# Side-chain swaps in a minibinder against an Azospira HPt domain-containing protein

Target, an HPt domain-containing protein from Azospira, or possibly one domain of it: MTDSVAPPSSSPACDPEGLLRMLNGDRDSVRDLVQTFLDNFPQLLGELDQALAESAESGMSEPLHRTVHRIKGVCAIFATGRIVARAREIEALLLAGAVPAGVDESALWREELQQVAAEMTAFNRTLAAGDD

Starting binder, 92 residues: SLAVRQAIGAFQRFANLVKDKLNDPLLFELLVRLAKAIVKKEPGSAPGIAEIMEKIAREEPEYEEANRKKLRAQAAEVLRLGKKYQAELDAQ

Co-folded model of the target and the binder:
């Protein structure tokens, strides 16, 4: 198995061209933002894994809701609207008290987050290699 | 101008998604880094971006006072950087 979960979808998880447009083509600033995300991603994923286990065992929406809400914010600049919309759907399930469904959807979302990180890693390689 | 409005709008969209979580140091850092990156390439956006940051510092109800102070300081820094970058453009 690759470090990224084999993506089941042809849809990209990230919009790197949109991020470049937002920063008027400033490749160095984009690289810095992406690297900040990538440096923190293992800890974010570990926090999600712990929150998944705790909420699954307790049947309580917290800590999973809080963790999903946090990671949604971190990913919002990098991920496509699809990834952020999935986070909103998970939050809605958890706020409604549908904890088993929220746990199942968060586990699937975890795979999409790994795709975000993989795509951002590949994108940063193109920024480092291209034109320098 | 259109570029300034687009830059402020891009920042506003991200800020809206994270404003209730800026006690989180990573989200704070990302917001500040994004603000400074935008202002570097579009210095005229600095007043609008700083106003967004000031509004968050003023209005978010669960924001810790130490972090409000830090955000206000960063809004002031954004304004200073906007003036600096604008002066550099004018000198070219």
């Amino acid at each position: 198995m690759t470090d990224s979960v084999a993506p089941p979808s042809s849809s990209p998880a990230c919009d790197p061209e949109g991020l470049l447009r937002m920063l008027n083509g400033d490749r160095d600033s984009v690289r810095d933002l992406v690297q900040t995300f990538l440096d923190n991603f293992p800890q974010l994923l570990g926090e999600l894994d712990q929150a998944l286990a705790e909420s699954a065992e307790s049947g309580m929406s917290e800590p999973l809701h809080r963790t999903v809400h946090r990671i949604k914010g971190v990913c919002a600049i990098f991920a496509t609207g699809r990834i952020v919309a999935r986070a909103r759907e998970i939050e809605a399930l958890l706020l409604a008290g549908a904890v088993p469904a929220g746990v199942d959807e968060s586990a699937l979302w975890r795979e999409e987050l790994q795709q975000v990180a993989a795509e951002m890693t590949a994108f940063n390689r193109t920024l480092a290699a291209g034109d320098d | 101008s259109l570029a300034v409005r687009q830059a402020i709008g891009a920042f506003q969209r991200f800020a809206n998604l994270v404003k209730d979580k800026l006690n989180d140091p990573l989200l704070f850092e990302l917001l500040v880094r994004l603000a400074k990156a935008i202002v570097k390439k579009e210095p005229g956006s600095a007043p609008g971006i700083a106003e967004i940051m000031e509004k968050i510092a003023r209005e978010e109800p669960e924001y810790e006072e130490a972090n409000r102070k830090k955000l206000r300081a960063q809004a002031a820094e954004v304004l200073r950087l906007g003036k600096k970058y604008q002066a550099e453009l004018d000198a070219q």

The site is mostly helical. Nonpolar target residues, including M22, L23, L33, V74 and I77, are bordered by charged ones such as D26, D28, D32 and R70. The starting binder meets this surface with helix 1 (A10, F14, L17, V18), a loop (D20, K21, D24) and helix 2 (L26, L27, L30, R33, A37, K40, K41).

All structures and outcomes here are computed predictions, not laboratory measurements. Each design is made from, and compared with, the best one so far, called the incumbent.

## The two helices and their connecting loop

Taken as a pair, Q6->E in helix 1 and E29->S in helix 2 are predicted to bind the target more tightly than the starting residues. Q6 has no stable partner, whereas E6 forms a backbone hydrogen bond with target N24. E29 grazes target T36, and the shorter serine makes no lasting contact. The binder shifts: A10 moves from target M22 to L23, R13 hydrogen-bonds to the backbone of target M22, and F14 and V18 leave target A76 and G73. This comparison cannot apportion the gain, and both swaps are carried forward.

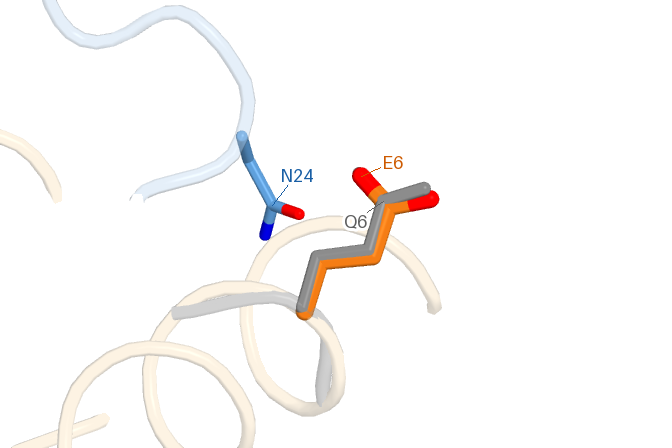
Q6->E near target N24, with the old binder laid onto the new pose; the old side chain is gray, the new one orange and target residues blue. Here and below, any dashes link polar atoms that lie close in one sampled model; the discussion ignores those that don't recur across predictions.

Engineered into the incumbent, the loop swaps K21->H and D24->W greatly loosen predicted binding. K21 lies against target G73, while the histidine meets target H69 in a different binding pose. D24 forms a salt bridge with target R70, but the tryptophan finds no stable partner. Losing that charge pair is a plausible cause, although neither swap is tested separately.

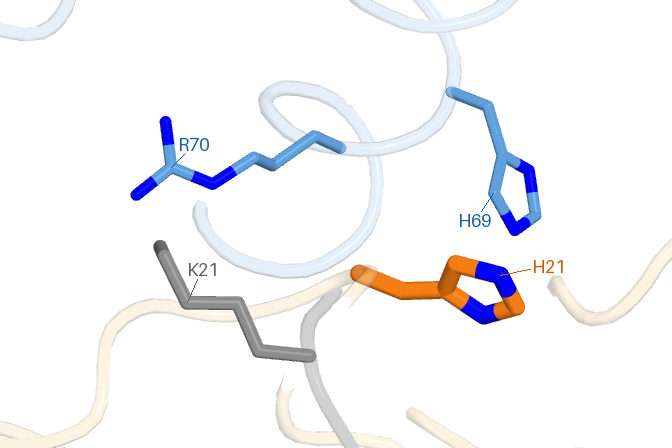
K21->H with target H69 and R70, the old binder laid onto the new pose.

With L26->S and K41->Y in helix 2, binding drops sharply, per the model. In the incumbent, L26 rests against target N40 and V74, and K41 forms salt bridges with target D26 and D28. The variant cannot be placed reliably on the target, so its contacts are unknown. Removing a nonpolar contact and a charge pairing together may leave the helix poorly anchored.

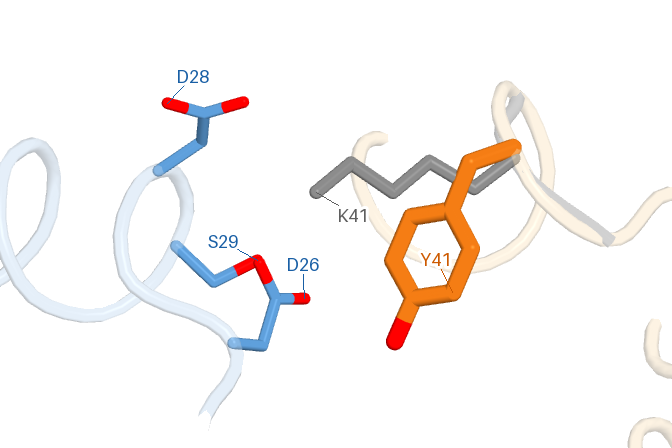
K41->Y with target D26, D28 and S29, the variant laid onto the earlier design's pose.

According to the prediction, L30->Q and K41->A make the binder worse at holding the target. L30, in helix 2, sits among target L33, T36 and F78. Glutamine instead contacts target V74 and I77 and hydrogen-bonds to the V74 backbone. A41 touches target L23 and N24 but cannot keep the lysine's salt bridges. The pose shifts, and binder E6 and R13 lose their hydrogen bonds to the target. The new contacts apparently fail to repay these losses.

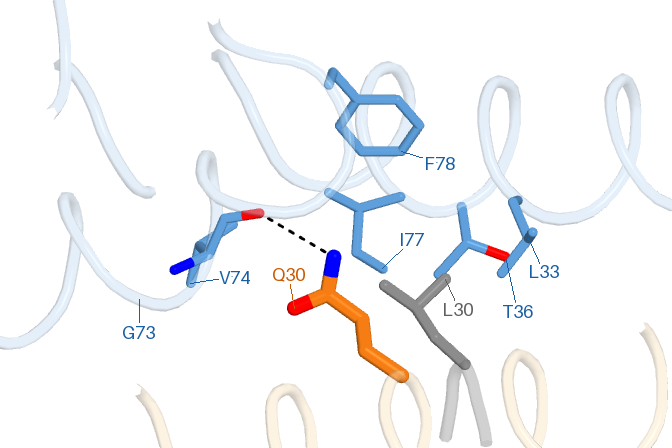
L30->Q among target L33, T36, G73, V74, I77 and F78.

Taken alone, the reversal S29->E is expected to bind the target less tightly than the incumbent. The glutamate regains only a glancing contact with target T36, yet helix 1 returns toward its starting arrangement, giving up the hydrogen bonds to target N24 and M22. E6 is thus insufficient to hold the newer pose. Serine at binder position 29 appears to favor that pose in this background, perhaps by taking up less room, and it stays.

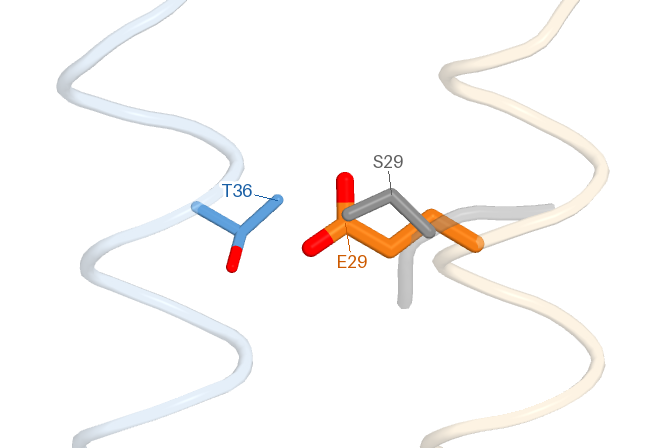
Binder S29->E beside target T36.

## Helix 2 at the target's acidic edge

Engineered into the incumbent, A37->N tightens predicted binding. The alanine only brushes target S29, whereas the asparagine hydrogen-bonds to target D32. Its amide reaches farther than a methyl group and offers a donor to the carboxylate, which probably accounts for the gain. This design becomes the incumbent.

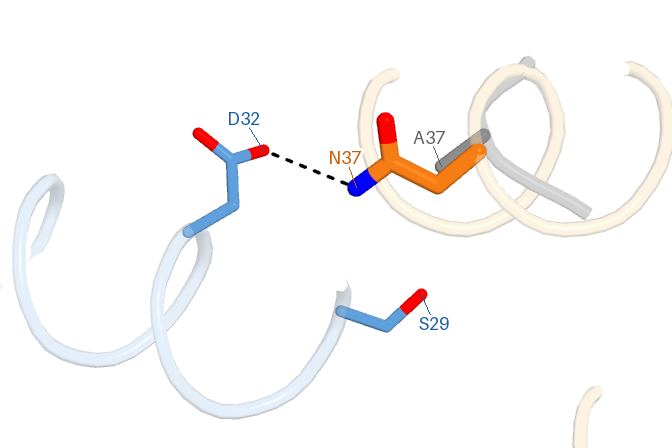
A37->N with target S29 and D32.

## Helix 1 and the target surface around M22

With E6->K, modelled binding holds steady. Lysine keeps the backbone hydrogen bond with target N24 despite the reversed charge, suggesting that charge matters little here. Binder L17 loses its contact with target I77 at no evident cost. The incumbent keeps E6.

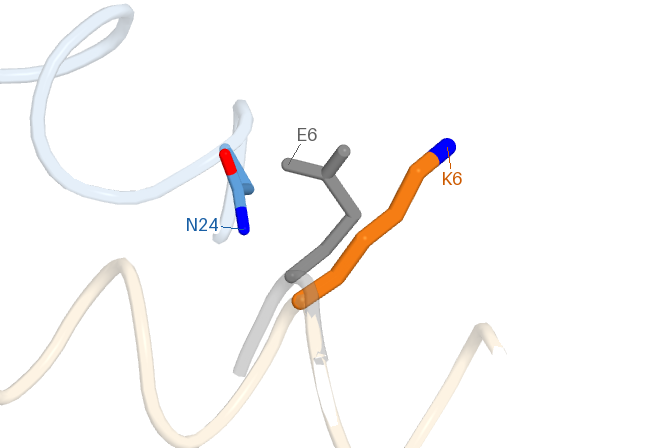
E6->K beside target N24.

According to the prediction, R13->K with S29->E makes the binder no better or worse at holding the target. K13 still lies against target M22 but lacks the arginine's hydrogen bond to its backbone. E29 makes fuller contact with target T36 than serine does, and binder L17 again leaves target I77. The earlier penalty for E29 is not apparent alongside N37 and K13, so the preference at position 29 seems to depend on context. Neither swap is adopted.

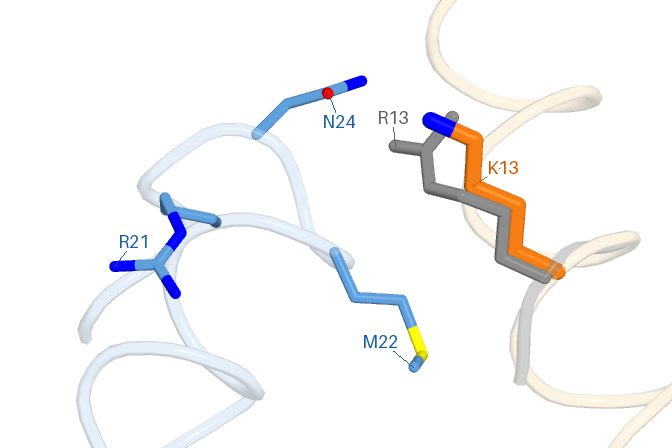
R13->K with target R21, M22 and N24.

Taken together, A10->L and F14->V give a design predicted to bind far less tightly than the incumbent. L10 touches target L23, as alanine does. F14, however, spans target M22, L33 and I77, while valine only skims M22 and L23. Binder R13, L17 and L34 also lose packing contacts. The likely problem is that a small branched side chain cannot fill the space of the aromatic ring, though added bulk at position 10 may contribute.

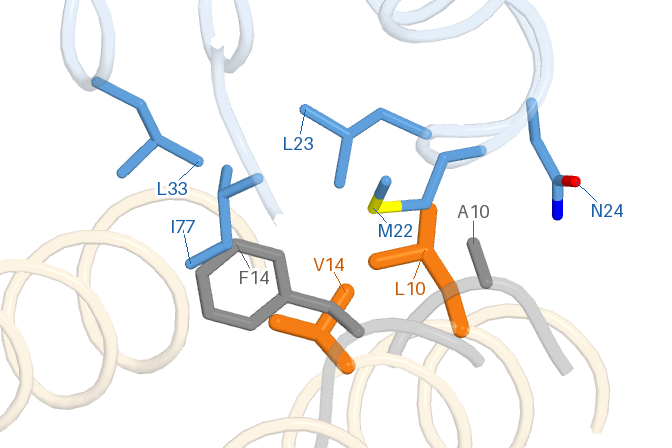
F14->V and A10->L with target M22, L23, N24, L33 and I77.

Introduced into the incumbent, L17->V in helix 1 and R33->K in helix 2 preserve predicted binding. Position 17 trades target M22 and I77 for A76. R33 has a salt bridge with target D32 and a hydrogen bond to T36; lysine makes neither, but lies along target D32, L33 and T36. These conservative swaps may retain enough contact to compensate, and the incumbent is unchanged.

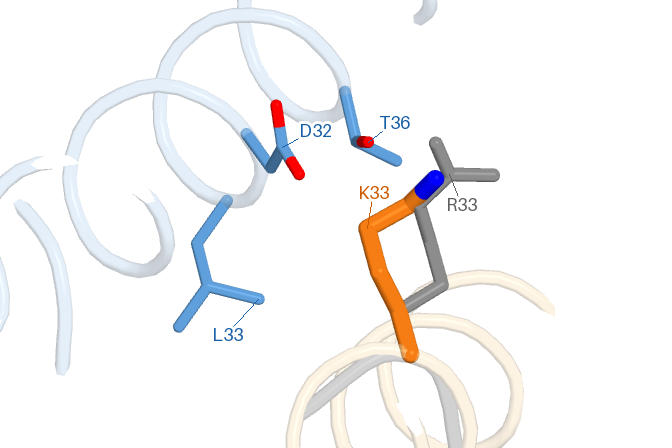
R33->K with target D32, L33 and T36.

## The polar rim and nonpolar center

With D24->Q and N37->Y, binding drops steeply, per the model. Q24 remains against target R70 but has no charge for the salt bridge. Y37 keeps a hydrogen bond to target D32 and adds contact with D28, while binder L17 loses target I77. The missing salt bridge is the clearest chemical loss, but the bulky tyrosine could also suit the acidic edge poorly.

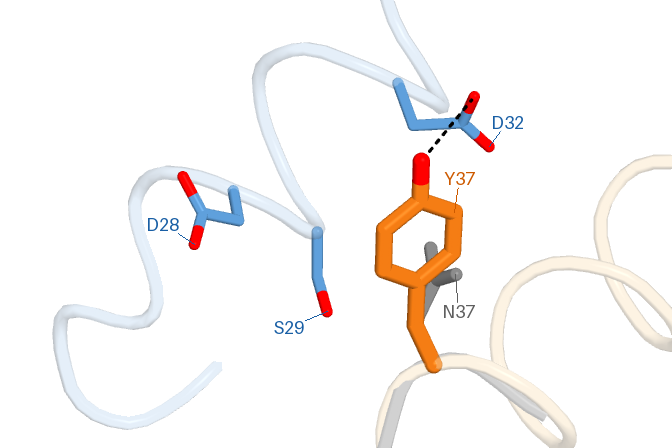
N37->Y with target D28, S29 and D32.

According to the prediction, S29->D and L30->R make the binder much worse at holding the target. D29 lacks even the serine's light contact with target T36. R30 keeps target L33 but gives up T36 and F78. Along helix 2, L26 moves from target V74 to L44, and R33 and L34 lose packing contacts. A charged group probably fits badly in the leucine's largely nonpolar setting, although the aspartate may share responsibility.

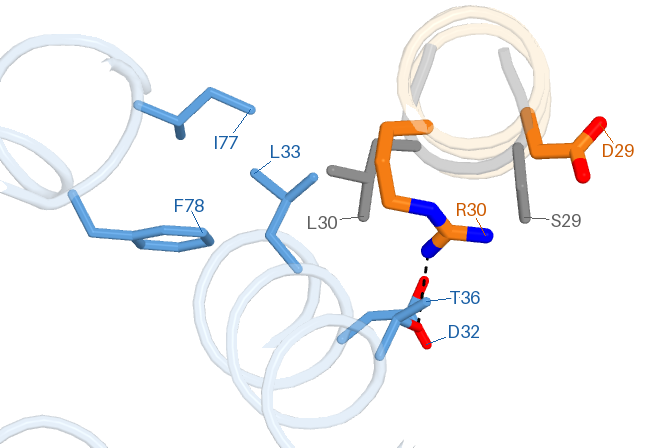
L30->R and S29->D with target D32, L33, T36, I77 and F78.

Taken alone, the E6->Q variant is predicted to bind about as tightly as the incumbent. The original glutamine now makes the same backbone hydrogen bond with target N24. That bond therefore seems to follow from the pose without requiring glutamate, which supports E29->S as the more useful half of the first design. E6 remains in place.

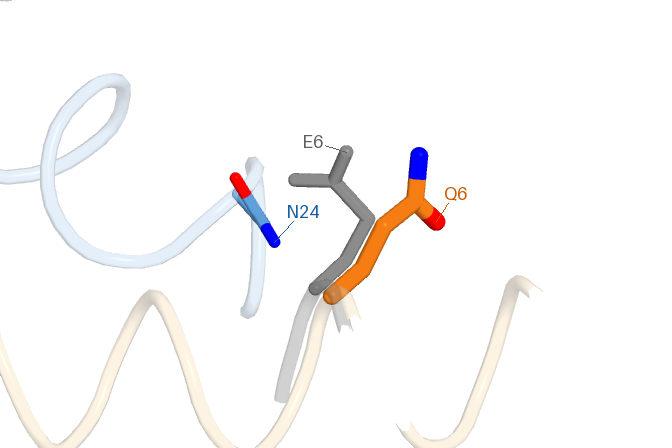
E6->Q beside target N24.

Engineered into the incumbent, E6->D and K21->R leave computed binding about the same. D6 also keeps the backbone bond with target N24. R21 retains the lysine's contact with target G73 and adds packing and a backbone hydrogen bond at H69, but it approaches the positive charge of target K72. Repulsion may offset the added contacts, and neither swap is kept.

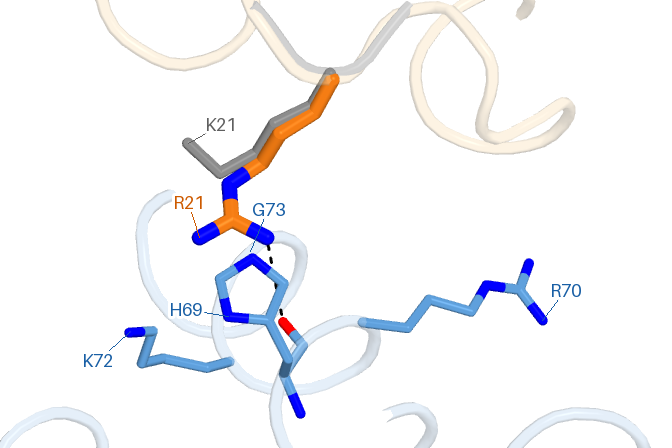
Binder K21->R with target H69, R70, K72 and G73.

With L30->A alone, modelled binding drops. Leucine engages target L33, T36 and F78, whereas alanine scarcely reaches L33. Binder R33 also stops packing against target T36, while L27 gains target I77. This single swap shows that position 30 contributes in its own right. The glutamine, arginine and alanine designs are all consistent with a need for both bulk and nonpolar character.

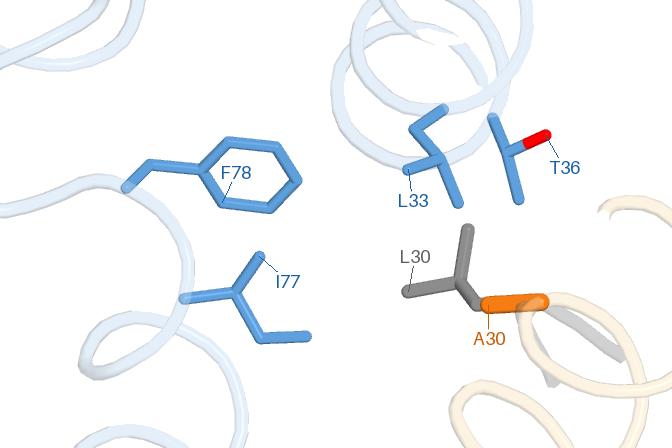
L30->A with target L33, T36, I77 and F78.

## In and beside the loop

According to the prediction, L27->P leaves the binder's hold on the target essentially unchanged. Proline touches target V74 as leucine does, and binder F14 gains a contact with target L19. Proline often disrupts helices, but position 27 lies near the start of helix 2, where its missing backbone hydrogen probably matters less. The incumbent retains L27.

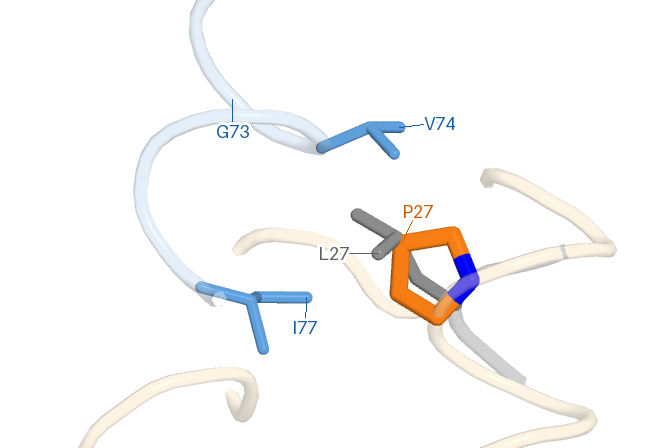
L27->P with target G73, V74 and I77.

Taken together, E6->W and D24->N are expected to give weaker binding than the incumbent. Tryptophan loses the bond with target N24 and finds no replacement. The binder's new asparagine stays against target R70, exchanging the salt bridge for a hydrogen bond to its backbone. The pose shifts, separating binder A10 and R13 from target L23 and M22, while L27 gains target G73 and I77 and L30 gains target F37. Either swap could be responsible, although every design that removes the charge of D24 fares worse.

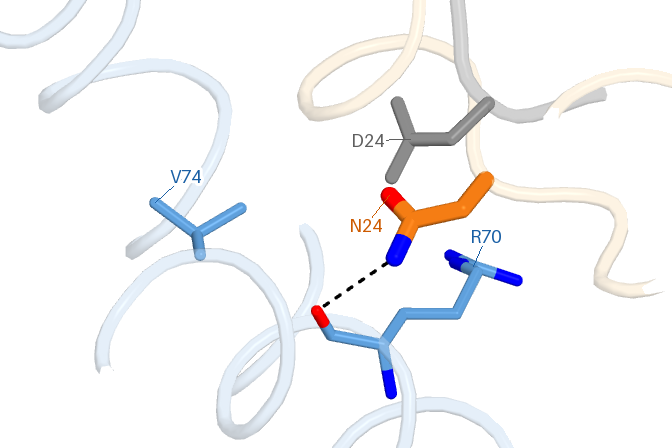
Binder D24->N with target R70 and V74.

## The whole interface

The best design carries Q6->E, E29->S and A37->N. It is predicted to bind far better than the starting binder, and its interface is modelled with confidence.

Final sequence: SLAVREAIGAFQRFANLVKDKLNDPLLFSLLVRLAKNIVKKEPGSAPGIAEIMEKIAREEPEYEEANRKKLRAQAAEVLRLGKKYQAELDAQ

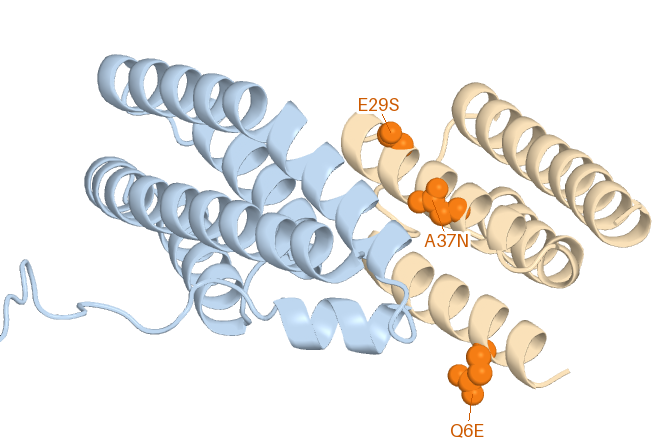
The final complex, with the target pale blue, the binder pale orange and the side chains that differ from the start as orange spheres.

The predictions favor large nonpolar side chains at the center of the interface: binder L30 against target L33, T36 and F78, and binder F14 across target M22, L33 and I77. Around them, they favor matched polar partners, with D24 pairing with target R70, N37 donating a hydrogen bond to target D32, and K41 meeting target D26 and D28. Single swaps support L30 and N37, whereas the cases for F14, D24, K41 and the nonpolar L26 rest on paired swaps.

Serine is favored over glutamate at binder position 29 in one background. Position 6 accepts several polar residues of either charge or none, positions 13, 17, 21 and 33 tolerate the conservative swaps tried, and position 27 tolerates proline. The changes to avoid, on these predictions, are shrinking the central side chains, making positions 26 or 30 polar, and removing the charges at positions 24 and 41.